# Antibody Fv variants against a GIY-YIG nuclease family protein

The target is a GIY-YIG nuclease family protein: MGYVYLILEGNIHGEELYKIGITKNDPQLRVKQLQTGNPNQVSLLHAYESKNYKKVEQWMHRKHAQSKTLAKNEWFNLTDEQVFSFIEDCKEADKTISFLLETNPFFN

The starting Fv, numbered sequentially along each chain: VH: QVQLQQSGPELVRPGVSVKISCKGSGYNFTEGYNHWVKQSHAESLEWIGVIYLDTGETNYNQKFKDKATMTVDISSSTAYLELARLTSEDSAIYYCARSRKNKRSMYYWGQGTLVTVSS VL: DIVMTQTPKFLLVSAGDKVTITCKASQSVSVFVTWYQQKPGQSPKLLIYYPSMRAAGVPDRFTGSGYGTDFTFTISTVQAEDLAVYFCQQQMSDSHTFGGGTKVEIK

All structures and binding outcomes here are computed predictions, not measurements.

## 1. Heavy-chain p.Arg104Lys + light-chain p.Ser52Glu

Heavy-chain Arg104, in CDR-H3, forms a salt bridge with target Glu81 and lies against Asp80, which its backbone also hydrogen-bonds. Light-chain Ser52, in CDR-L2, bonds to target Ser43 and, through its backbone, Gln41. Predicted binding is essentially unchanged, so the starting design remains the baseline. The salt bridge disappears while the other contacts survive, which suggests that this ion pair contributes little.

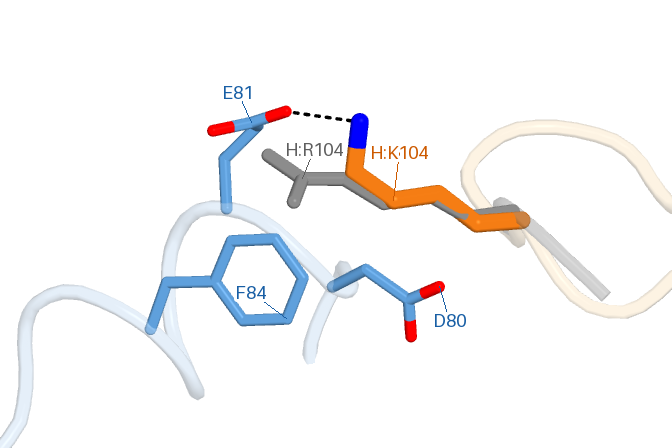
Heavy-chain p.Arg104Lys, with the old side chain gray, the new one orange, and target Asp80, Glu81 and Phe84 blue. Only one of the repeated predictions is pictured each time, with dashes for its possible hydrogen bonds; some don't hold up in repeat predictions, and the text doesn't count them.

## 2. Heavy-chain p.Asn102Ser + light-chain p.Tyr49Gln

Heavy-chain Asn102 rests on target Thr79 and shares a main-chain hydrogen bond with Asp80. Light-chain Tyr49, a framework residue, touches and hydrogen-bonds target Glu16. The pair gives a predicted loss and is dropped. The variant cannot be placed reliably on the target, so its contacts offer no explanation, and either substitution could be responsible.

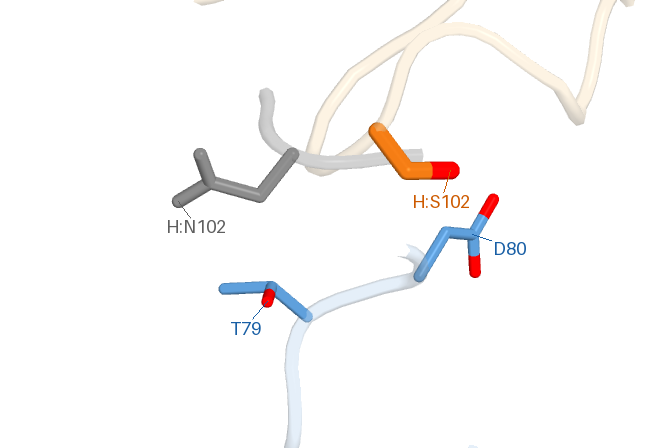
Heavy-chain p.Asn102Ser, superimposed on the baseline pose, beside target Thr79 and Asp80.

## 3. Light-chain p.Tyr50Ser + p.Arg54Lys

In CDR-L2, Tyr50 sits against target Leu8 and Asp80 and hydrogen-bonds the latter, while the backbone of Arg54 bonds to target Gln41. The prediction is level with the baseline, which stays. Ser50 only grazes target Leu8 and Leu45, and Lys54 keeps the backbone bond. The contacts do not explain why removing the ring costs so little.

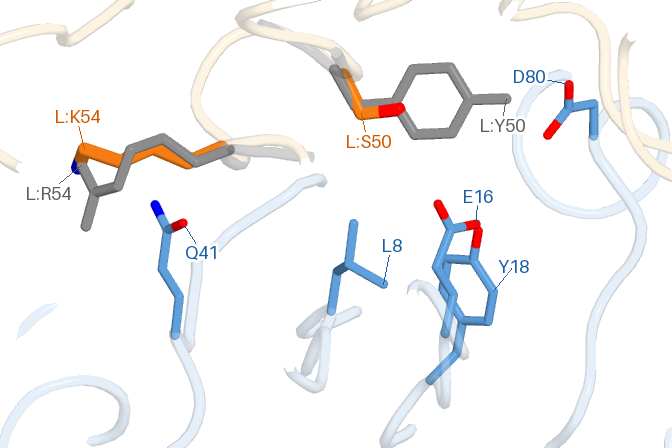
Light-chain p.Tyr50Ser + p.Arg54Lys with target Leu8, Glu16, Tyr18, Gln41 and Asp80.

## 4. Heavy-chain p.Lys103Arg + light-chain p.Arg54Tyr

Heavy-chain Lys103 forms a salt bridge with target Glu16 and bonds to the Leu78 backbone; light-chain Arg54 has its backbone bond to target Gln41. Predicted binding hardly moves, and neither substitution is kept. Those bonds persist, with added packing of Arg103 on target Asp80 and Tyr54 on target Gln41. Nearby, heavy-chain Tyr107 meets target Ile12 and His13 as light-chain Tyr50 leaves target Leu8, so the shifts may cancel.

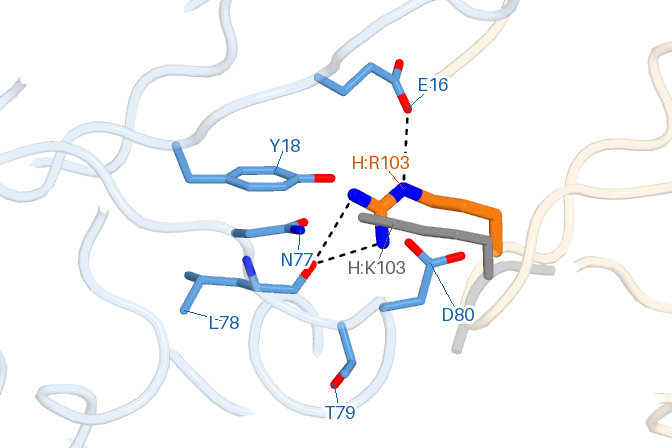
Heavy-chain p.Lys103Arg with target Glu16, Tyr18 and Asn77 through Asp80.

## 5. Light-chain p.Met92Ala

Met92, in CDR-L3, leans on target Phe84, a helix residue. The alanine variant is a better predicted binder and becomes the baseline. Ala92 still reaches that ring, and heavy-chain Arg100 gains packing against target Gly14. A methyl group probably supplies the useful hydrophobic contact without a long, flexible side chain to accommodate.

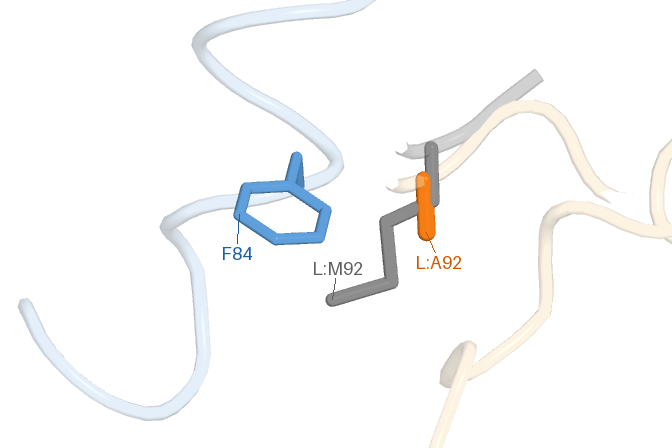
Light-chain p.Met92Ala beside target Phe84.

## 6. Heavy-chain p.Arg100Glu

Arg100, in CDR-H3, lies against target Gly14 and hydrogen-bonds its backbone. Reversing the charge brings a predicted loss, so arginine stays. Glu100 finds no lasting partner, and light-chain Ser52 loses its backbone bond to target Gln41. This target loop likely offers carbonyl oxygens, to which arginine can donate hydrogen bonds and a carboxylate cannot.

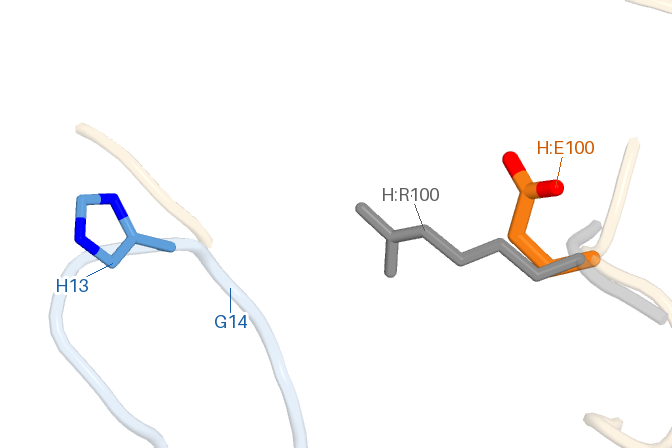
Heavy-chain p.Arg100Glu beside target His13 and Gly14.

## 7. Light-chain p.Ala92His

Ala92 touches target Phe84. With histidine there, the Fv is a poorer predicted binder, and alanine is retained. His92 makes no consistent target contact, and light-chain Tyr67 loses its hold on target His46. Taken with the methionine result, this suggests a site best suited to a small nonpolar group.

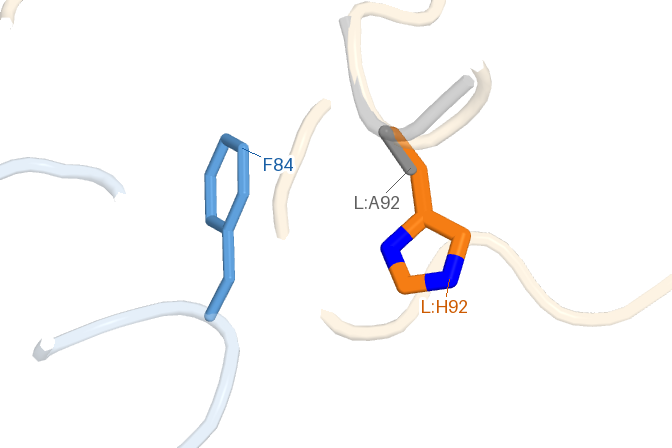
Light-chain p.Ala92His beside target Phe84.

## 8. Light-chain p.Ser30Gln

Ser30, in CDR-L1, just brushes target His46. The result is a predicted gain, and glutamine joins the baseline. Gln30 packs against target His46 and Phe84 and hydrogen-bonds the Phe84 backbone. Its extra length apparently carries a polar group across a gap that serine cannot span, engaging both the target's strand and its helix.

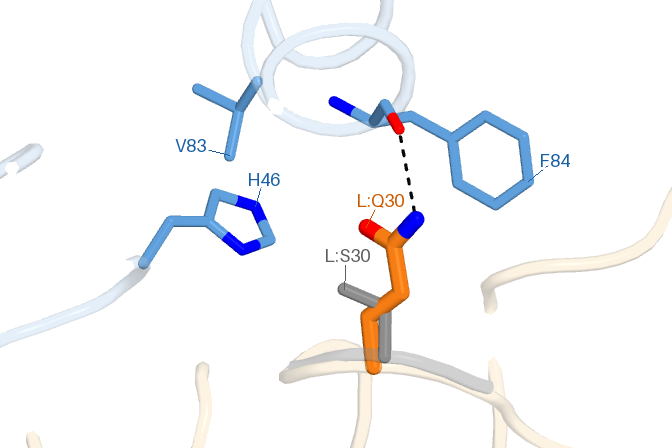
Light-chain p.Ser30Gln with target His46, Val83 and Phe84.

## 9. Heavy-chain p.Asn102Gly + light-chain p.His96Tyr

Heavy-chain Asn102 contacts target Thr79 and pairs backbones with Asp80, whereas light-chain His96, in CDR-L3, has no regular target partner. Together the substitutions yield a predicted gain, and both are carried forward. Gly102 gives up the packing but keeps the main-chain bond, and Tyr96 has no regular partner either. Light-chain Tyr50 adds contacts with target Tyr18 and Leu45, and heavy-chain Arg100 bonds to the backbone of target Gly14. Glycine may relax CDR-H3, or tyrosine may support the loops from within; their effects cannot be separated.

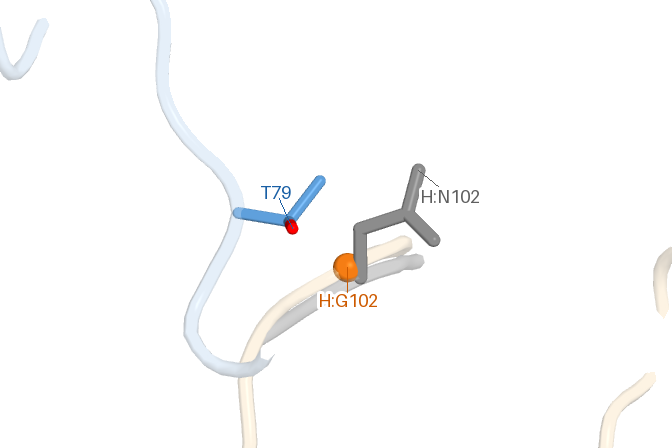
Heavy-chain p.Asn102Gly beside target Thr79.

## 10. Heavy-chain p.Lys103Arg

Lys103 now pairs with target Glu16, hydrogen-bonds Tyr18 and the Leu78 backbone, and lies along Asp80. Arginine, tried alone this time, produces a predicted loss and is discarded. It holds target Glu16 and Leu78, but merely touches Tyr18 and leaves Asp80. Lysine's compact amine seems to fit this polar site better. Its bond to target Tyr18 is not seen in the baseline for variant 4, which may explain the tolerance there.

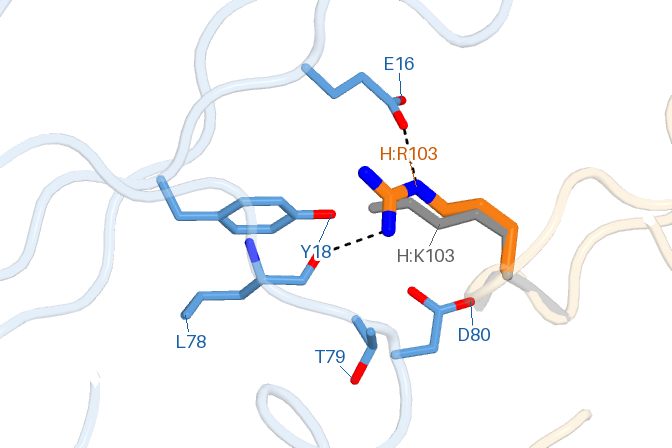
Heavy-chain p.Lys103Arg with target Glu16, Tyr18, Leu78, Thr79 and Asp80.

## 11. Light-chain p.Pro51Gly + p.Met53His

In CDR-L2, Pro51 makes no sustained target contact, while Met53 covers target Leu8, Gln41 and Ser43. A better predicted binder results, and it takes over as the baseline. His53 preserves that packing and adds hydrogen bonds to target Ser43 and the Gly10 backbone; Gly51 remains without a partner. Light-chain Ala56 reaches target Asn11, although light-chain Ser52 releases target Ser43 and heavy-chain Arg104 releases target Glu81. An imidazole plausibly suits this partly polar patch, but the freedom glycine gives the loop may matter too.

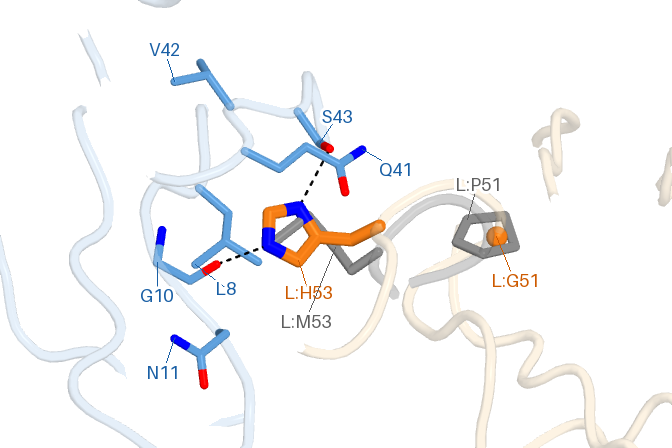
Light-chain p.Pro51Gly + p.Met53His with target Leu8, Gly10, Asn11 and Gln41 through Ser43.

## 12. Light-chain p.Arg54His

Arg54 now packs against target Gln41 as well as bonding to it through the main chain. The substitution is neutral for predicted binding and is not adopted. His54 keeps only the bond, and light-chain Ala56 slips off target Asn11, so the lost packing appears dispensable.

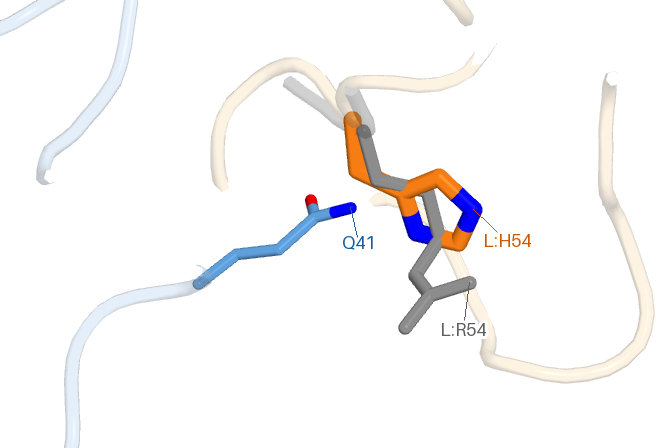
Light-chain p.Arg54His beside target Gln41.

## 13. Light-chain p.Tyr50Trp

Tyr50 is nestled among target Leu8, Tyr18, Leu45 and Asp80, hydrogen-bonding Tyr18 and Asp80. The predicted loss is large, and tyrosine stays. Trp50 touches only target Leu45 and Asp80, without either hydrogen bond. Heavy-chain Arg100, Tyr107 and Tyr108 also lose contacts at target Ile12 and His13. Since serine is tolerated in variant 3, albeit on an earlier baseline, excess bulk disturbing the wider interface is a likelier cause than the missing tyrosine bonds alone.

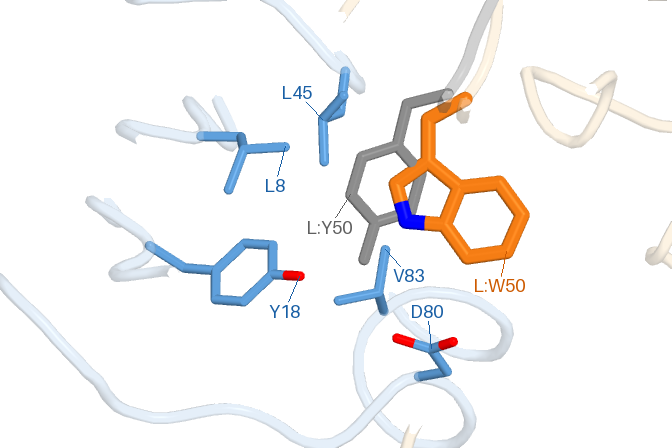
Light-chain p.Tyr50Trp with target Leu8, Tyr18, Leu45, Asp80 and Val83.

## 14. Light-chain p.Arg54Asn

Arg54 meets target Gln41 through packing and a backbone bond. Asparagine leaves predicted binding about where it is, and the baseline stands. The bond survives again, and heavy-chain Arg104 regains its salt bridge to target Glu81. Position 54 seems to work mainly through its main chain.

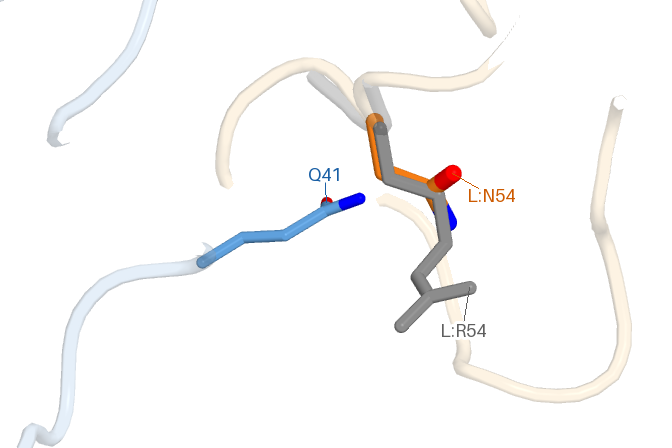
Light-chain p.Arg54Asn beside target Gln41.

## 15. Light-chain p.Tyr49His

Tyr49 lies against target Ile12 and Glu16, hydrogen-bonding Glu16 and the Ile12 backbone. Neither a gain nor a loss is predicted, so tyrosine remains. His49 keeps the packing on target Ile12 and the bond to Glu16, which may be enough even though heavy-chain Tyr108 parts from target His13.

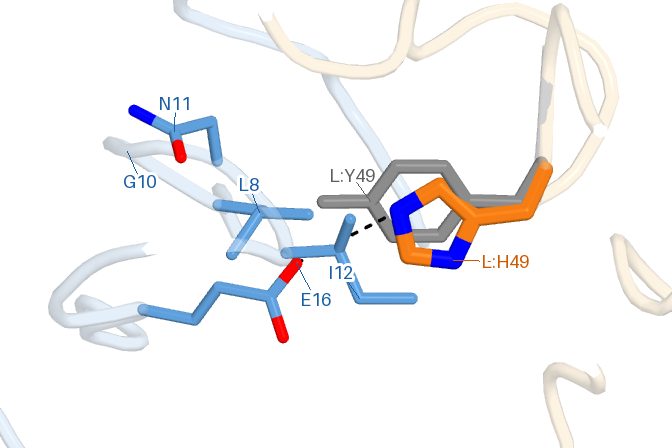
Light-chain p.Tyr49His with target Leu8, Gly10, Asn11, Ile12 and Glu16.

## 16. Heavy-chain p.Tyr107Pro

Tyr107, in CDR-H3, rests on target Ile12 and His13. The variant is a comparable predicted binder and does not replace the baseline. Pro107 touches only target Ile12, which light-chain Leu46 now contacts too. Nonpolar cover for that isoleucine may matter more than an aromatic ring.

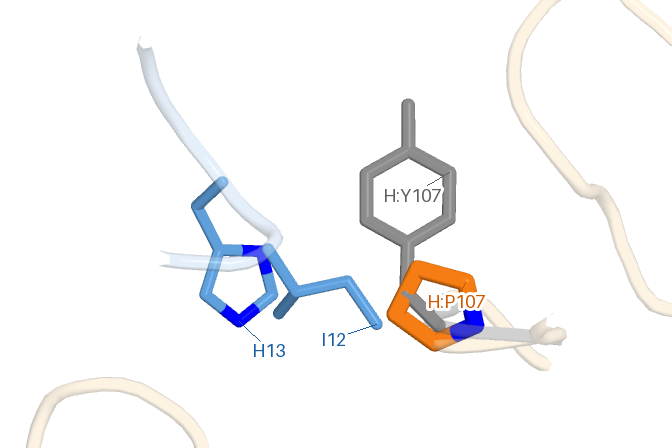
Heavy-chain p.Tyr107Pro beside target Ile12 and His13.

## 17. Light-chain p.Gln30Glu

Gln30 contacts target His46 and Phe84 and bonds to the Phe84 backbone. Glutamate makes a far poorer predicted binder, so glutamine is kept. Glu30 still touches target His46 but loses Phe84 altogether. The side chains are almost the same shape, which points to chemistry: the amide can donate a hydrogen bond to a backbone carbonyl, whereas the carboxylate cannot and is costly to bury.

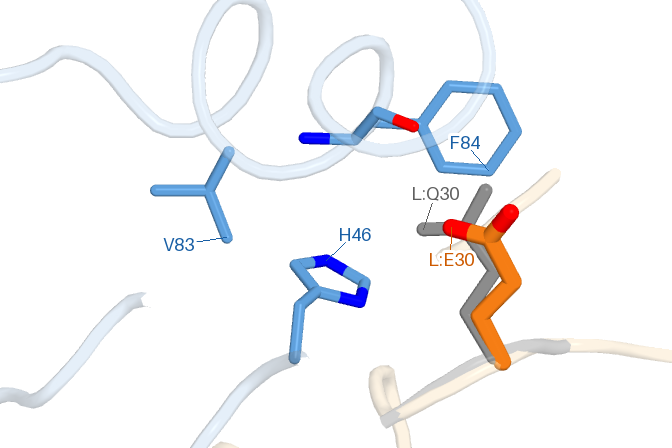
Light-chain p.Gln30Glu with target His46, Val83 and Phe84.

## 18. Light-chain p.Ser52Gly

Ser52 now holds target Gln41 through its backbone alone. Predicted binding is much the same, leaving the baseline in place. Gly52 makes the same bond, and heavy-chain Arg104 again pairs with target Glu81 to no evident benefit. As in variant 1, the side chain at 52 appears to matter little.

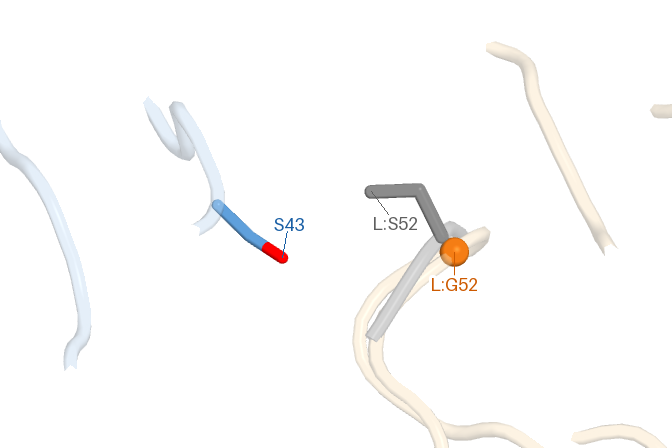
Light-chain p.Ser52Gly beside target Ser43.

## The resulting design

The best design is variant 11, a far better predicted binder than the starting Fv, with a confidently modelled interface. It carries heavy-chain p.Asn102Gly and light-chain p.Ser30Gln + p.Pro51Gly + p.Met53His + p.Met92Ala + p.His96Tyr.

Its sequence: VH: QVQLQQSGPELVRPGVSVKISCKGSGYNFTEGYNHWVKQSHAESLEWIGVIYLDTGETNYNQKFKDKATMTVDISSSTAYLELARLTSEDSAIYYCARSRKGKRSMYYWGQGTLVTVSS VL: DIVMTQTPKFLLVSAGDKVTITCKASQSVQVFVTWYQQKPGQSPKLLIYYGSHRAAGVPDRFTGSGYGTDFTFTISTVQAEDLAVYFCQQQASDSYTFGGGTKVEIK

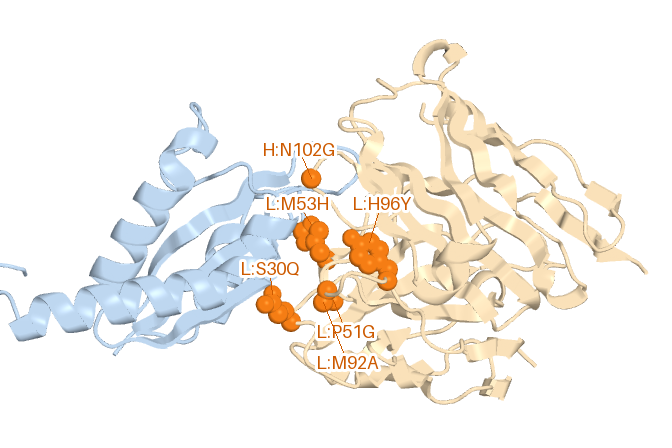
The whole final complex, with the target pale blue, the binder pale orange and the side chains that differ from the start as orange spheres.

## What the predictions favor against this target

The predictions favor hydrogen-bond donors that reach the target's backbone: glutamine at light-chain 30 for target Phe84, arginine at heavy-chain 100 for the target loop from Ile12 to Gly14, and lysine at heavy-chain 103 for target Leu78 and the nearby Glu16 and Tyr18 side chains.

For packing, they favor a small alanine at light-chain 92 beside target Phe84. Light-chain Tyr50 sits among target Leu8, Tyr18, Leu45 and Asp80, while light-chain Val31 and Phe32, never varied, cover target Leu45, Val83 and Phe84. Light-chain Gly51 with His53, and heavy-chain Gly102 with light-chain Tyr96, are favored as pairs. Light-chain 52 and 54 bond through the main chain and tolerate varied side chains, and the salt bridge to target Glu81 looks optional.

The predictions argue against combining heavy-chain Ser102 with light-chain Gln49, against glutamate at heavy-chain 100 or histidine at light-chain 92, and against arginine at heavy-chain 103 once lysine bonds to target Tyr18. Most strongly, they disfavor the bulk of tryptophan at light-chain 50 and an acid in place of the amide at light-chain 30.